# Side-chain swaps in a minibinder against bis(5'-nucleosyl)-tetraphosphatase

The target is a bacterial bis(5'-nucleosyl)-tetraphosphatase (symmetrical).

Target sequence: MIDLTQLKSGLTLTGDIAADATAFLQLHDFPKTAAHVGDVAREAGKLALRYGADVQDAQAAGWLHDISVVIPNHERIAAAQAWEVPILPAEQTFPMIIHQKLSVVMARALFGVQDEAILSAIGCHTTLKRDASVLDKIVYVADKIAWDQPGTPPYYEDIIAALDQSIDHAAFVYARYLWEMRDQLRVLHPWAQDAYEDLYRHLVG

Starting binder: GDSDSSDPDYLKVVRKLLRRLREILADDDDDEEEADSEFWSAFAKILALFRQNGDDEDSEEYKELKKLQRRAAALFGR

A model of the two together, with the target as the first chain:
């Protein structure tokens, strides 16, 4: 069973989320993820400034959105059970998705984050959700733009163009992309379906 | 013998790696994190081979690479 106290052993929190998240991920031997969350935090801050959300909140959510990477994928369901995180059937089918919920627990317990707006953005950064806040959408979009894989994301140009319209249109680009690909996924998470339907109703009709 | 037998050696490597990418995406039983990591490592190798040999973005191999990228990005939550 993964113990939250053991996860932060050797870590001294400074109160600077960027430094603390970096130190934590480096302590656990995830330097690529440390770089990725820094890129996402930078992009989220830019979007927050552009769309009138709190820049520091967006940056904090970006820095912390993937801290659960330190939990091996095959241990994530057990960690969720131990931490009393509700597990949906889709998350049992594809455990990688539950990392967004595990990151919320870790942000709260290890990094002392109490702001529910920040925790919401972390907790739906992969799937989004129905009735998502502006901050939720900013972090969701920032994560897709500042992607940590080779090459350019397949939806990149469409997201960039949609940002000229609104953060909602940008989020919809990715939500629609998942919806269109749904028959090729191991599972479509119900929050991702909710997000697509909600954005479709607002933007299309 | 067809046009594939006369192709440059790097395209033979690309096709082997593309086959591996298809296998990774088709295997439901693998650990998702390991599949994710292996996919993008092989993907990066293919991109490097195209870059080193004068990209042919109109080739069937490059088009398939982009199609697999779209599928993998969705599958792994990227």
């Amino acid at each position: 069973m993964i113990d939250l106290t053991q996860l932060k052993s050797g870590l001294t929190l400074t109160g600077d989320i960027a430094a603390d998240a970096t130190a934590f991920l480096q302590l656990h031997d995830f330097p690529k993820t440390a770089a990725h969350v820094g890129d996402v935090a930078r992009e989220a801050g830019k979007l927050a400034l552009r769309y009138g959300a709190d820049v520091q909140d967006a940056q904090a959510a970006g820095w912390l959105h993937d801290i659960s990477v330190v939990i091996p994928n095959h241990e994530r369901i057990a960690a969720a059970q131990a931490w009393e995180v509700p597990i949906l059937p889709a998350e049992q089918t594809f455990p990688m998705i539950i990392h967004q919920k595990l990151s919320v627990v870790m942000a709260r317990a290890l990094f002392g984050v109490q702001d529910e707006a920040i925790l919401s953005a972390i907790g739906c950064h992969t799937t989004l959700k129905r009735d998502a806040s502006v901050l939720d959408k900013i972090v969701y979009v920032a994560d897709k733009i500042a992607w940590d894989q080779p090459g350019t994301p397949p939806y990149y140009e469409d997201i960039i163009a949609a940002l000229d319209q609104s953060i909602d249109h940008a989020a919809f680009v990715y939500a629609r992309y998942l919806w269109e690909m749904r028959d090729q996924l191991r599972v479509l998470h119900p929050w991702a379906q909710d997000a697509y339907e909600d954005l479709y109703r607002h933007l299309v009709g | 013998g067809d046009s594939d037998s006369s192709d440059p050696d790097y395209l033979k490597v690309v096709r082997k790696l593309l086959r591996r990418l298809r296998e990774i995406l088709a295997d439901d039983d693998d650990d998702e994190e390991e599949a994710d990591s292996e996919f993008w490592s092989a993907f990066a190798k293919i991109l490097a081979l195209f870059r080193q040999n004068g990209d042919d973005e109109d080739s069937e191999e490059y088009k398939e690479l982009k199609k697999l990228q779209r599928r993998a990005a969705a599958l792994f939550g990227r």

All structures and outcomes here are computed predictions, and none has been measured in a laboratory.

## 1. Position 27

Swapping the binder's aspartate 27 to phenylalanine leaves predicted affinity about the same. Asp27, in a loop, has no lasting contact with the target, and the new ring only grazes target Arg186. The starting binder remains the working design.

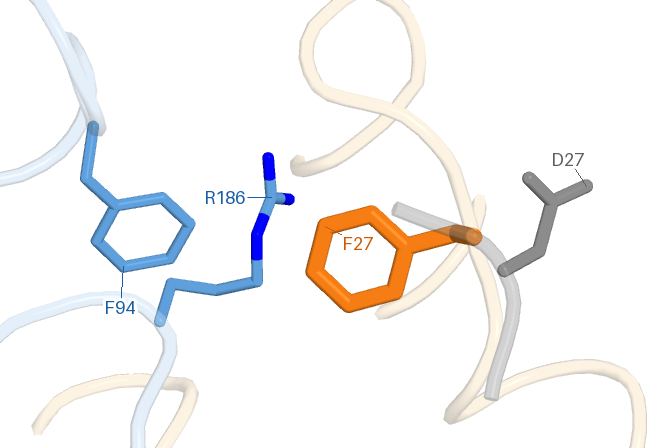
Aspartate 27 to phenylalanine near target Phe94 and Arg186, with the old side chain gray, the new one orange and target residues blue. Only one of the repeated predictions is pictured each time, with dashes for its possible hydrogen bonds; the text goes by what most predictions agree on, which may be fewer bonds.

## 2. Positions 31, 36 and 78

Together, aspartate 31 to valine, aspartate 36 to phenylalanine and arginine 78 to phenylalanine are expected to hurt. Both aspartates merely brush the target, whereas the terminal Arg78 forms a salt bridge with target Asp148. Losing that charge may matter, but the variant cannot be placed reliably, so the cause is uncertain.

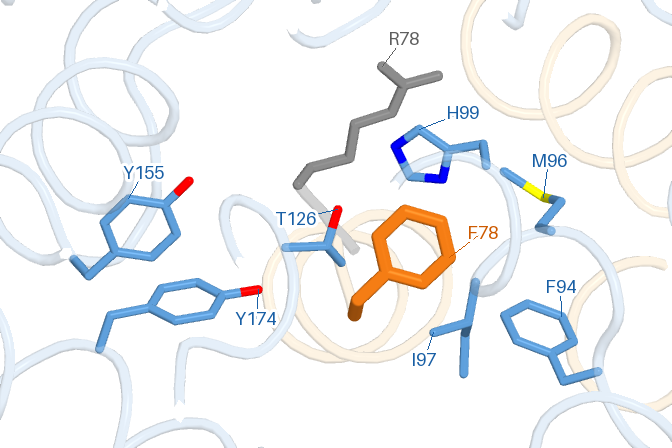
Arginine 78 to phenylalanine, overlaid on the earlier pose, with target Met96, His99, Thr126 and Tyr155.

## 3. Position 32

Glutamate 32 to valine makes little difference to predicted affinity. This helix 2 position gives up a hydrogen bond to target Asn73 and a salt bridge with Arg186, but still rests against Phe94 and Met96. The polar links appear dispensable. The working design is unchanged.

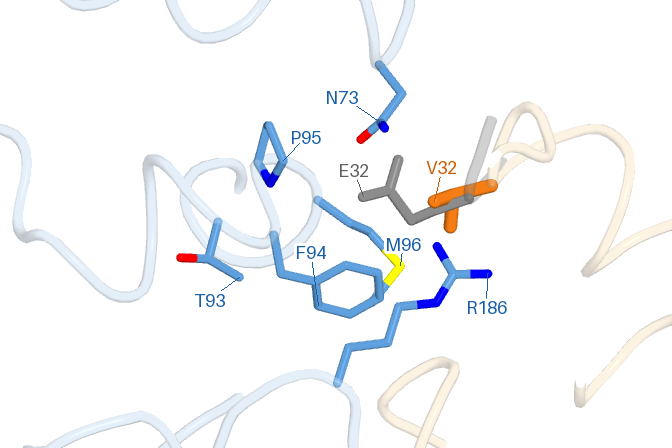
Glutamate 32 to valine beside target Asn73, Phe94, Met96 and Arg186.

## 4. Positions 32 and 73

With glutamate 32 to proline and alanine 73 to threonine, predicted affinity is higher, and the variant becomes the working design. Pro32 lays its nonpolar ring against target Asn73, Phe94 and Met96. In helix 3, Ala73 touches target Trp147 and Pro154, while the larger threonine meets Pro154, Tyr155 and Tyr177. Binder Asp28 also gains a salt bridge with target Arg186. Neither swap can be credited alone.

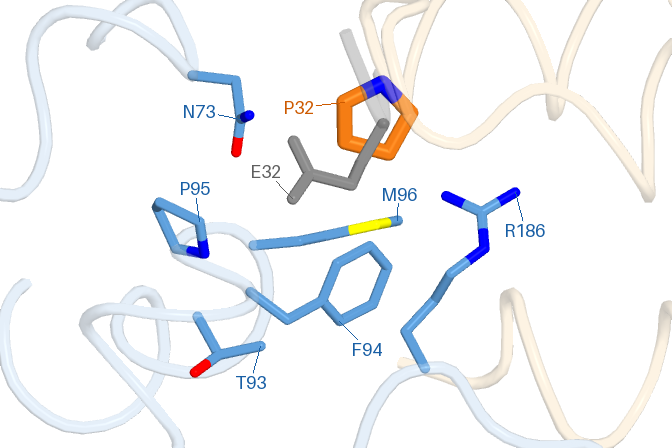
Glutamate 32 to proline beside target Asn73, Phe94, Met96 and Arg186.

## 5. Positions 47, 75 and 78

Predicted affinity is far lower with leucine 47 to alanine, leucine 75 to phenylalanine and arginine 78 to lysine. In the working design, Leu47 touches target Pro150, Leu75 leans on Arg186, and Arg78 now pairs with Asp66. The swaps alter all three sites and leave no trustworthy pose, so their effects cannot be separated.

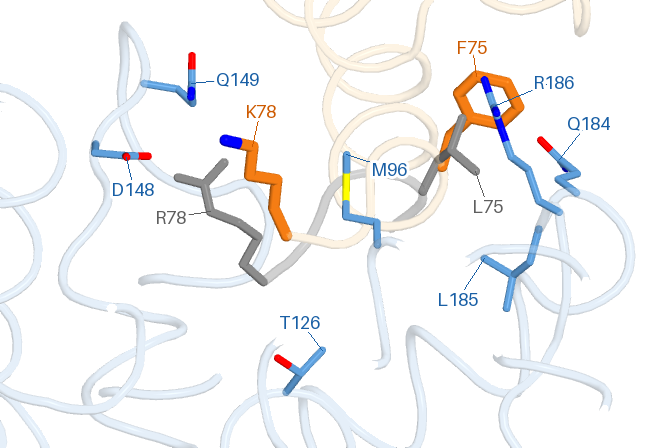
Arginine 78 to lysine and leucine 75 to phenylalanine, with target Met96, Asp148, Leu185 and Arg186.

## 6. Position 75

Leucine 75 to isoleucine is expected to help. Where leucine contacts target Arg186, isoleucine reaches Leu185 as well. The two side chains are the same size, so branching nearer the backbone probably gives a better fit to this target loop. Ile75 joins the working design.

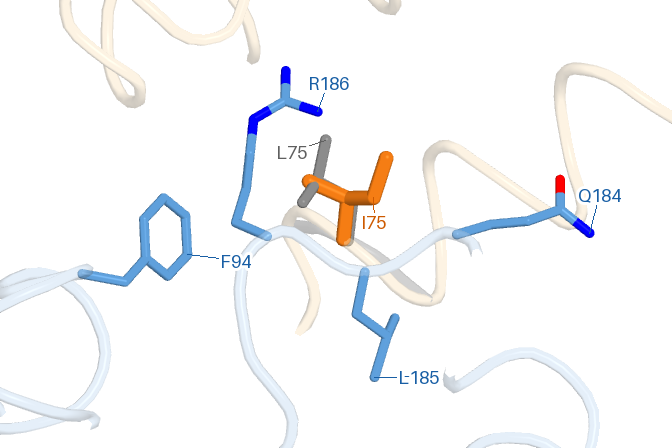
Leucine 75 to isoleucine beside target Gln184, Leu185 and Arg186.

## 7. Positions 69, 71 and 73

Combining glutamine 69 to glutamate, arginine 71 to lysine and threonine 73 to lysine sharply lowers predicted affinity. The binder adopts a different pose. Gln69's hydrogen bond to the backbone of target Thr152 disappears, as do Arg71's contacts with Met181 and Gln184. Lys73 only skims Pro150, whereas threonine nestles among Trp147, Pro154, Tyr155 and Tyr177. A long, charged chain may suit that aromatic site poorly, though the other swaps could contribute.

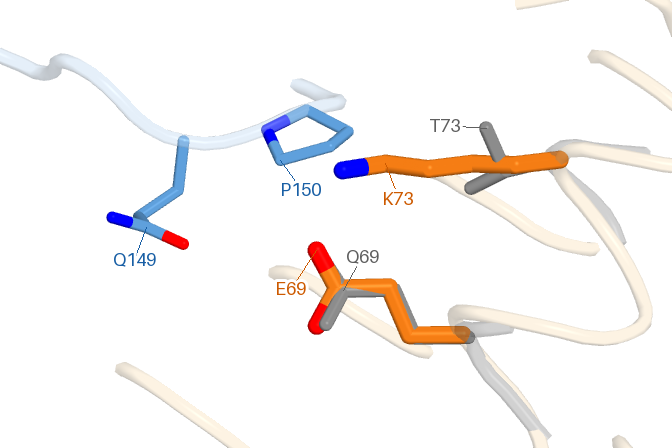
Threonine 73 to lysine and glutamine 69 to glutamate near target Gln149 and Pro150, with the old binder overlaid on the new pose.

## 8. Positions 33, 69 and 71

Glutamate 33 to serine, glutamine 69 to glutamate and arginine 71 to methionine are together expected to hurt badly. Serine cannot reproduce Glu33's salt bridge with target Arg76, and glutamate lacks the amide with which Gln69 can donate a hydrogen bond. Variant 7 shares the Glu69 swap, making it a suspect, but there is no dependable pose to inspect.

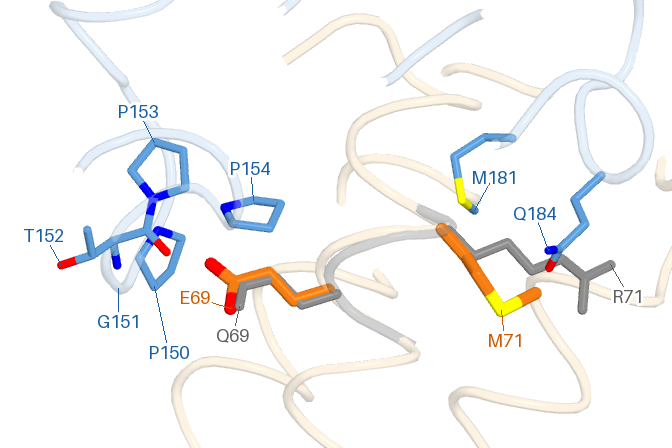
Glutamine 69 to glutamate and arginine 71 to methionine, overlaid on the earlier pose, with target Thr152, Pro154, Met181 and Gln184.

## 9. Position 40

Tryptophan 40 to phenylalanine gives higher predicted affinity and is carried forward. Both rings lie against target Trp147, Gln149 and Pro150. Binder Asp36 gains a hydrogen bond to target Gln149, while Leu47 loses touch with Pro150. The smaller ring may let helix 2 settle more favorably.

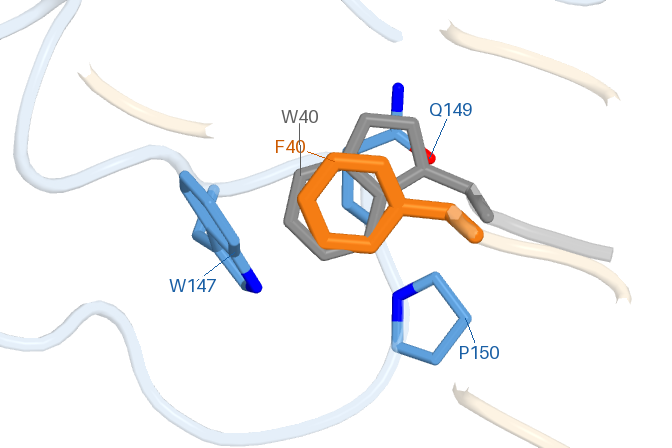
Tryptophan 40 to phenylalanine against target Trp147, Gln149 and Pro150.

## 10. Position 75

After swapping isoleucine 75 to alanine, predicted affinity is much lower. A methyl group barely reaches target Phe94 and Leu185, whereas isoleucine sits against Leu185 and Arg186. Binder Leu25 and Asp28 also lose contacts with target Arg186. Well-shaped nonpolar bulk here seems to support the surrounding interface.

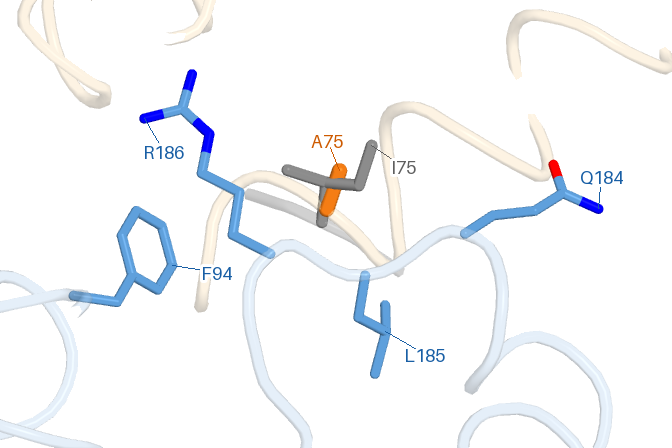
Isoleucine 75 to alanine near target Phe94, Leu185 and Arg186.

## 11. Position 78

Arginine 78 to leucine is expected to hurt. Arginine lies along target Met96 and His99, with backbone hydrogen bonds to His125 and Thr126. Leucine instead touches Ile97, Thr126 and Leu178, and those bonds are gone. The new nonpolar contacts apparently do not make up for the loss.

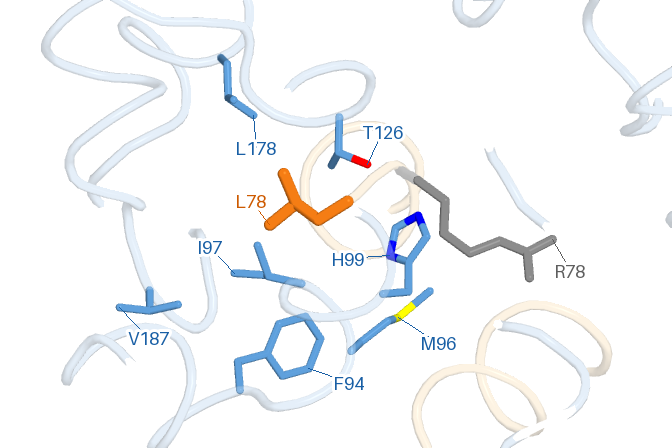
Arginine 78 to leucine among target Met96, Ile97, His99, Thr126 and Leu178.

## 12. Positions 36, 71 and 76

Predicted affinity is higher with aspartate 36 to arginine, arginine 71 to isoleucine and phenylalanine 76 to tyrosine. Arg36 trades a hydrogen bond to target Gln149 for a salt bridge with Asp148, while still touching Gln149. Ile71 keeps contact with target Met181 and Gln184, dropping a hydrogen bond but removing a positive charge near Arg186. Tyr76 hydrogen-bonds to Arg186, which phenylalanine only brushes. Any of these could contribute, and all three enter the working design.

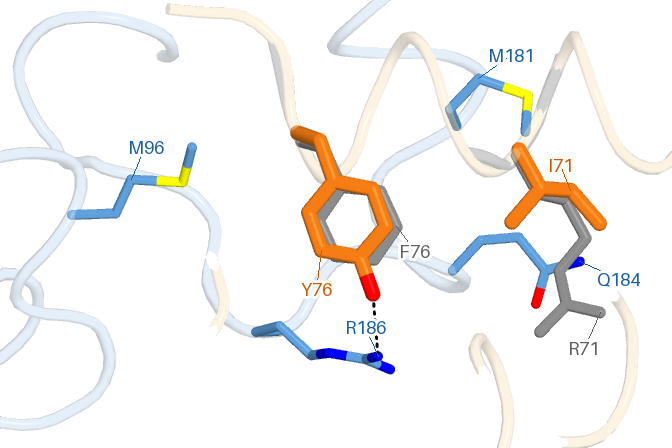
Arginine 71 to isoleucine and phenylalanine 76 to tyrosine, with target Met96, Met181, Gln184 and Arg186.

## 13. Positions 47 and 69

Pairing leucine 47 to alanine with glutamine 69 to glycine lowers predicted affinity. Neither small residue maintains a contact. Leu47's hold on target Pro150 goes, along with Gln69's links to Thr152 and Pro154, and binder Phe40 also leaves Pro150. Both swaps loosen the grip on one target loop, and glycine may additionally destabilize helix 3.

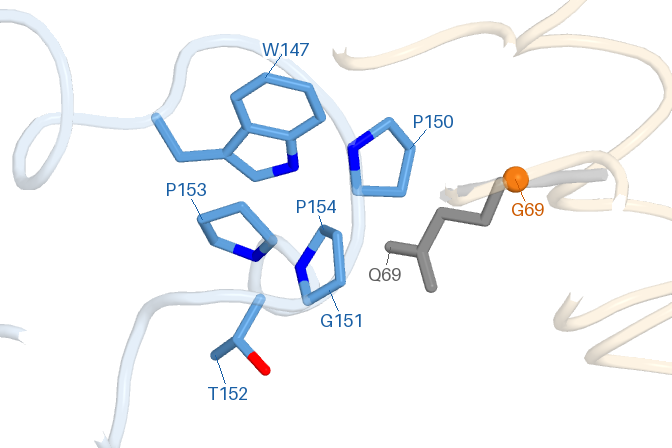
Glutamine 69 to glycine beside target Pro150, Thr152 and Pro154.

## 14. Position 73

Threonine 73 to valine is expected to be roughly neutral. The similarly shaped side chains both touch target Trp147, Pro154, Tyr155 and Tyr177, suggesting that shape matters more here than the hydroxyl. The working design keeps threonine.

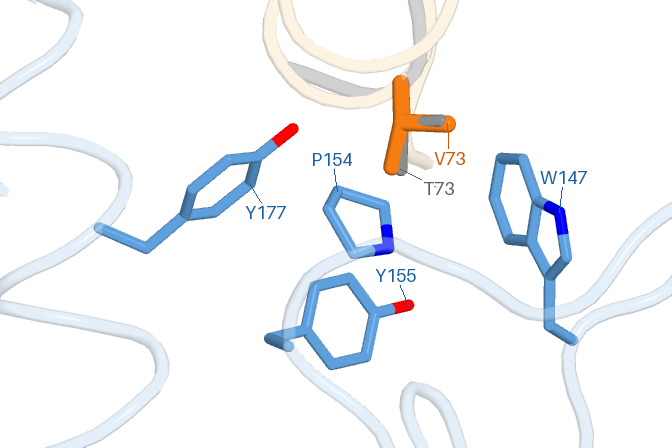
Threonine 73 to valine among target Trp147, Pro154, Tyr155 and Tyr177.

## 15. Position 76

Swapping tyrosine 76 to asparagine makes predicted affinity far lower. The hydrogen bond to target Arg186 vanishes with no steady replacement, the pose shifts, and binder Pro32 leaves target Phe94. Asparagine is polar but probably too short. Since earlier working designs carry phenylalanine here, the ring itself may also matter.

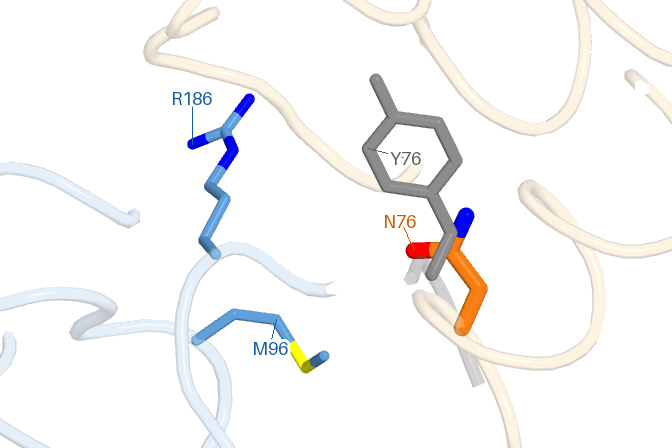
Tyrosine 76 to asparagine near target Met96 and Arg186.

## 16. Positions 25 and 78

Leucine 25 to glutamate with arginine 78 to lysine is expected to hurt. Position 25, in helix 1, keeps its backbone hydrogen bond to target Arg186. Lys78 makes a backbone hydrogen bond to target Lys144 but loses arginine's salt bridge with Asp66 and its links to Val69, Met96, His99, His125 and Thr126. Lysine is the likelier cause, although the swaps are not tested separately.

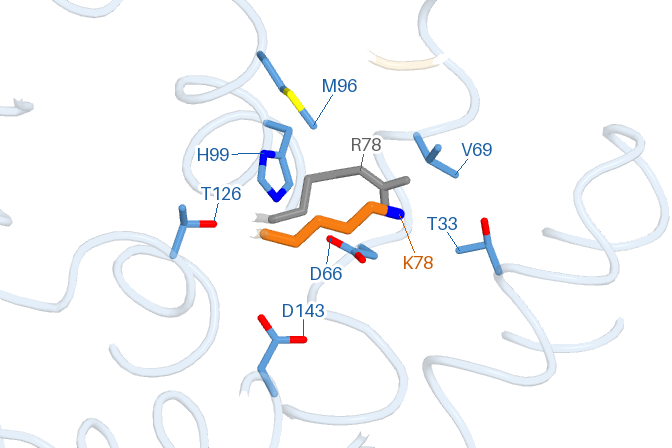
Arginine 78 to lysine among target Asp66, Val69, Met96, His99 and Thr126.

## The resulting design

Variant 12 is the best overall, with a confidently modelled interface and far higher predicted affinity than the start. It carries the swaps to Pro32, Arg36, Phe40, Ile71, Thr73, Ile75 and Tyr76.

Final binder: GDSDSSDPDYLKVVRKLLRRLREILADDDDDPEEARSEFFSAFAKILALFRQNGDDEDSEEYKELKKLQRIATAIYGR

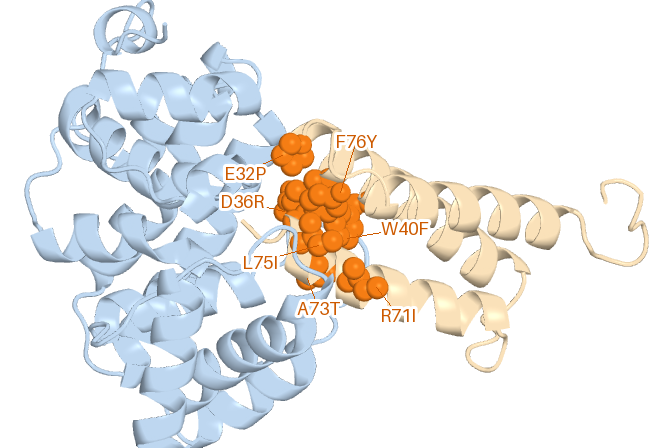
The whole final complex, with the target pale blue, the binder pale orange and side chains that differ from the start as orange spheres.

## What this target wants from a binder

On helix 3, the predictions favor a compact, branched threonine or valine at 73, among target Trp147, Pro154, Tyr155 and Tyr177. They favor isoleucine at 75 and tyrosine at 76 against the target loop bearing Leu185 and Arg186. Gln69 and Ile71, which meet target Thr152 and Met181 respectively, have support only from combined swaps.

On helix 2, phenylalanine is preferred to tryptophan at 40, joining Phe43, Ala44 and Leu47 around target Pro150. Proline or valine at 32 can cover target Phe94 and Met96. The best design also pairs Glu33 with target Arg76, Arg36 with Asp148, and Arg78 with Asp66.

The clearest swaps to avoid are alanine at 75, asparagine at 76 and leucine at 78. Every variant replacing Arg78, Gln69 or Leu47 has lower predicted affinity, though most change several residues at once. Overall, the predictions favor side chains whose shape and reach match their site over simple additions of bulk or charge.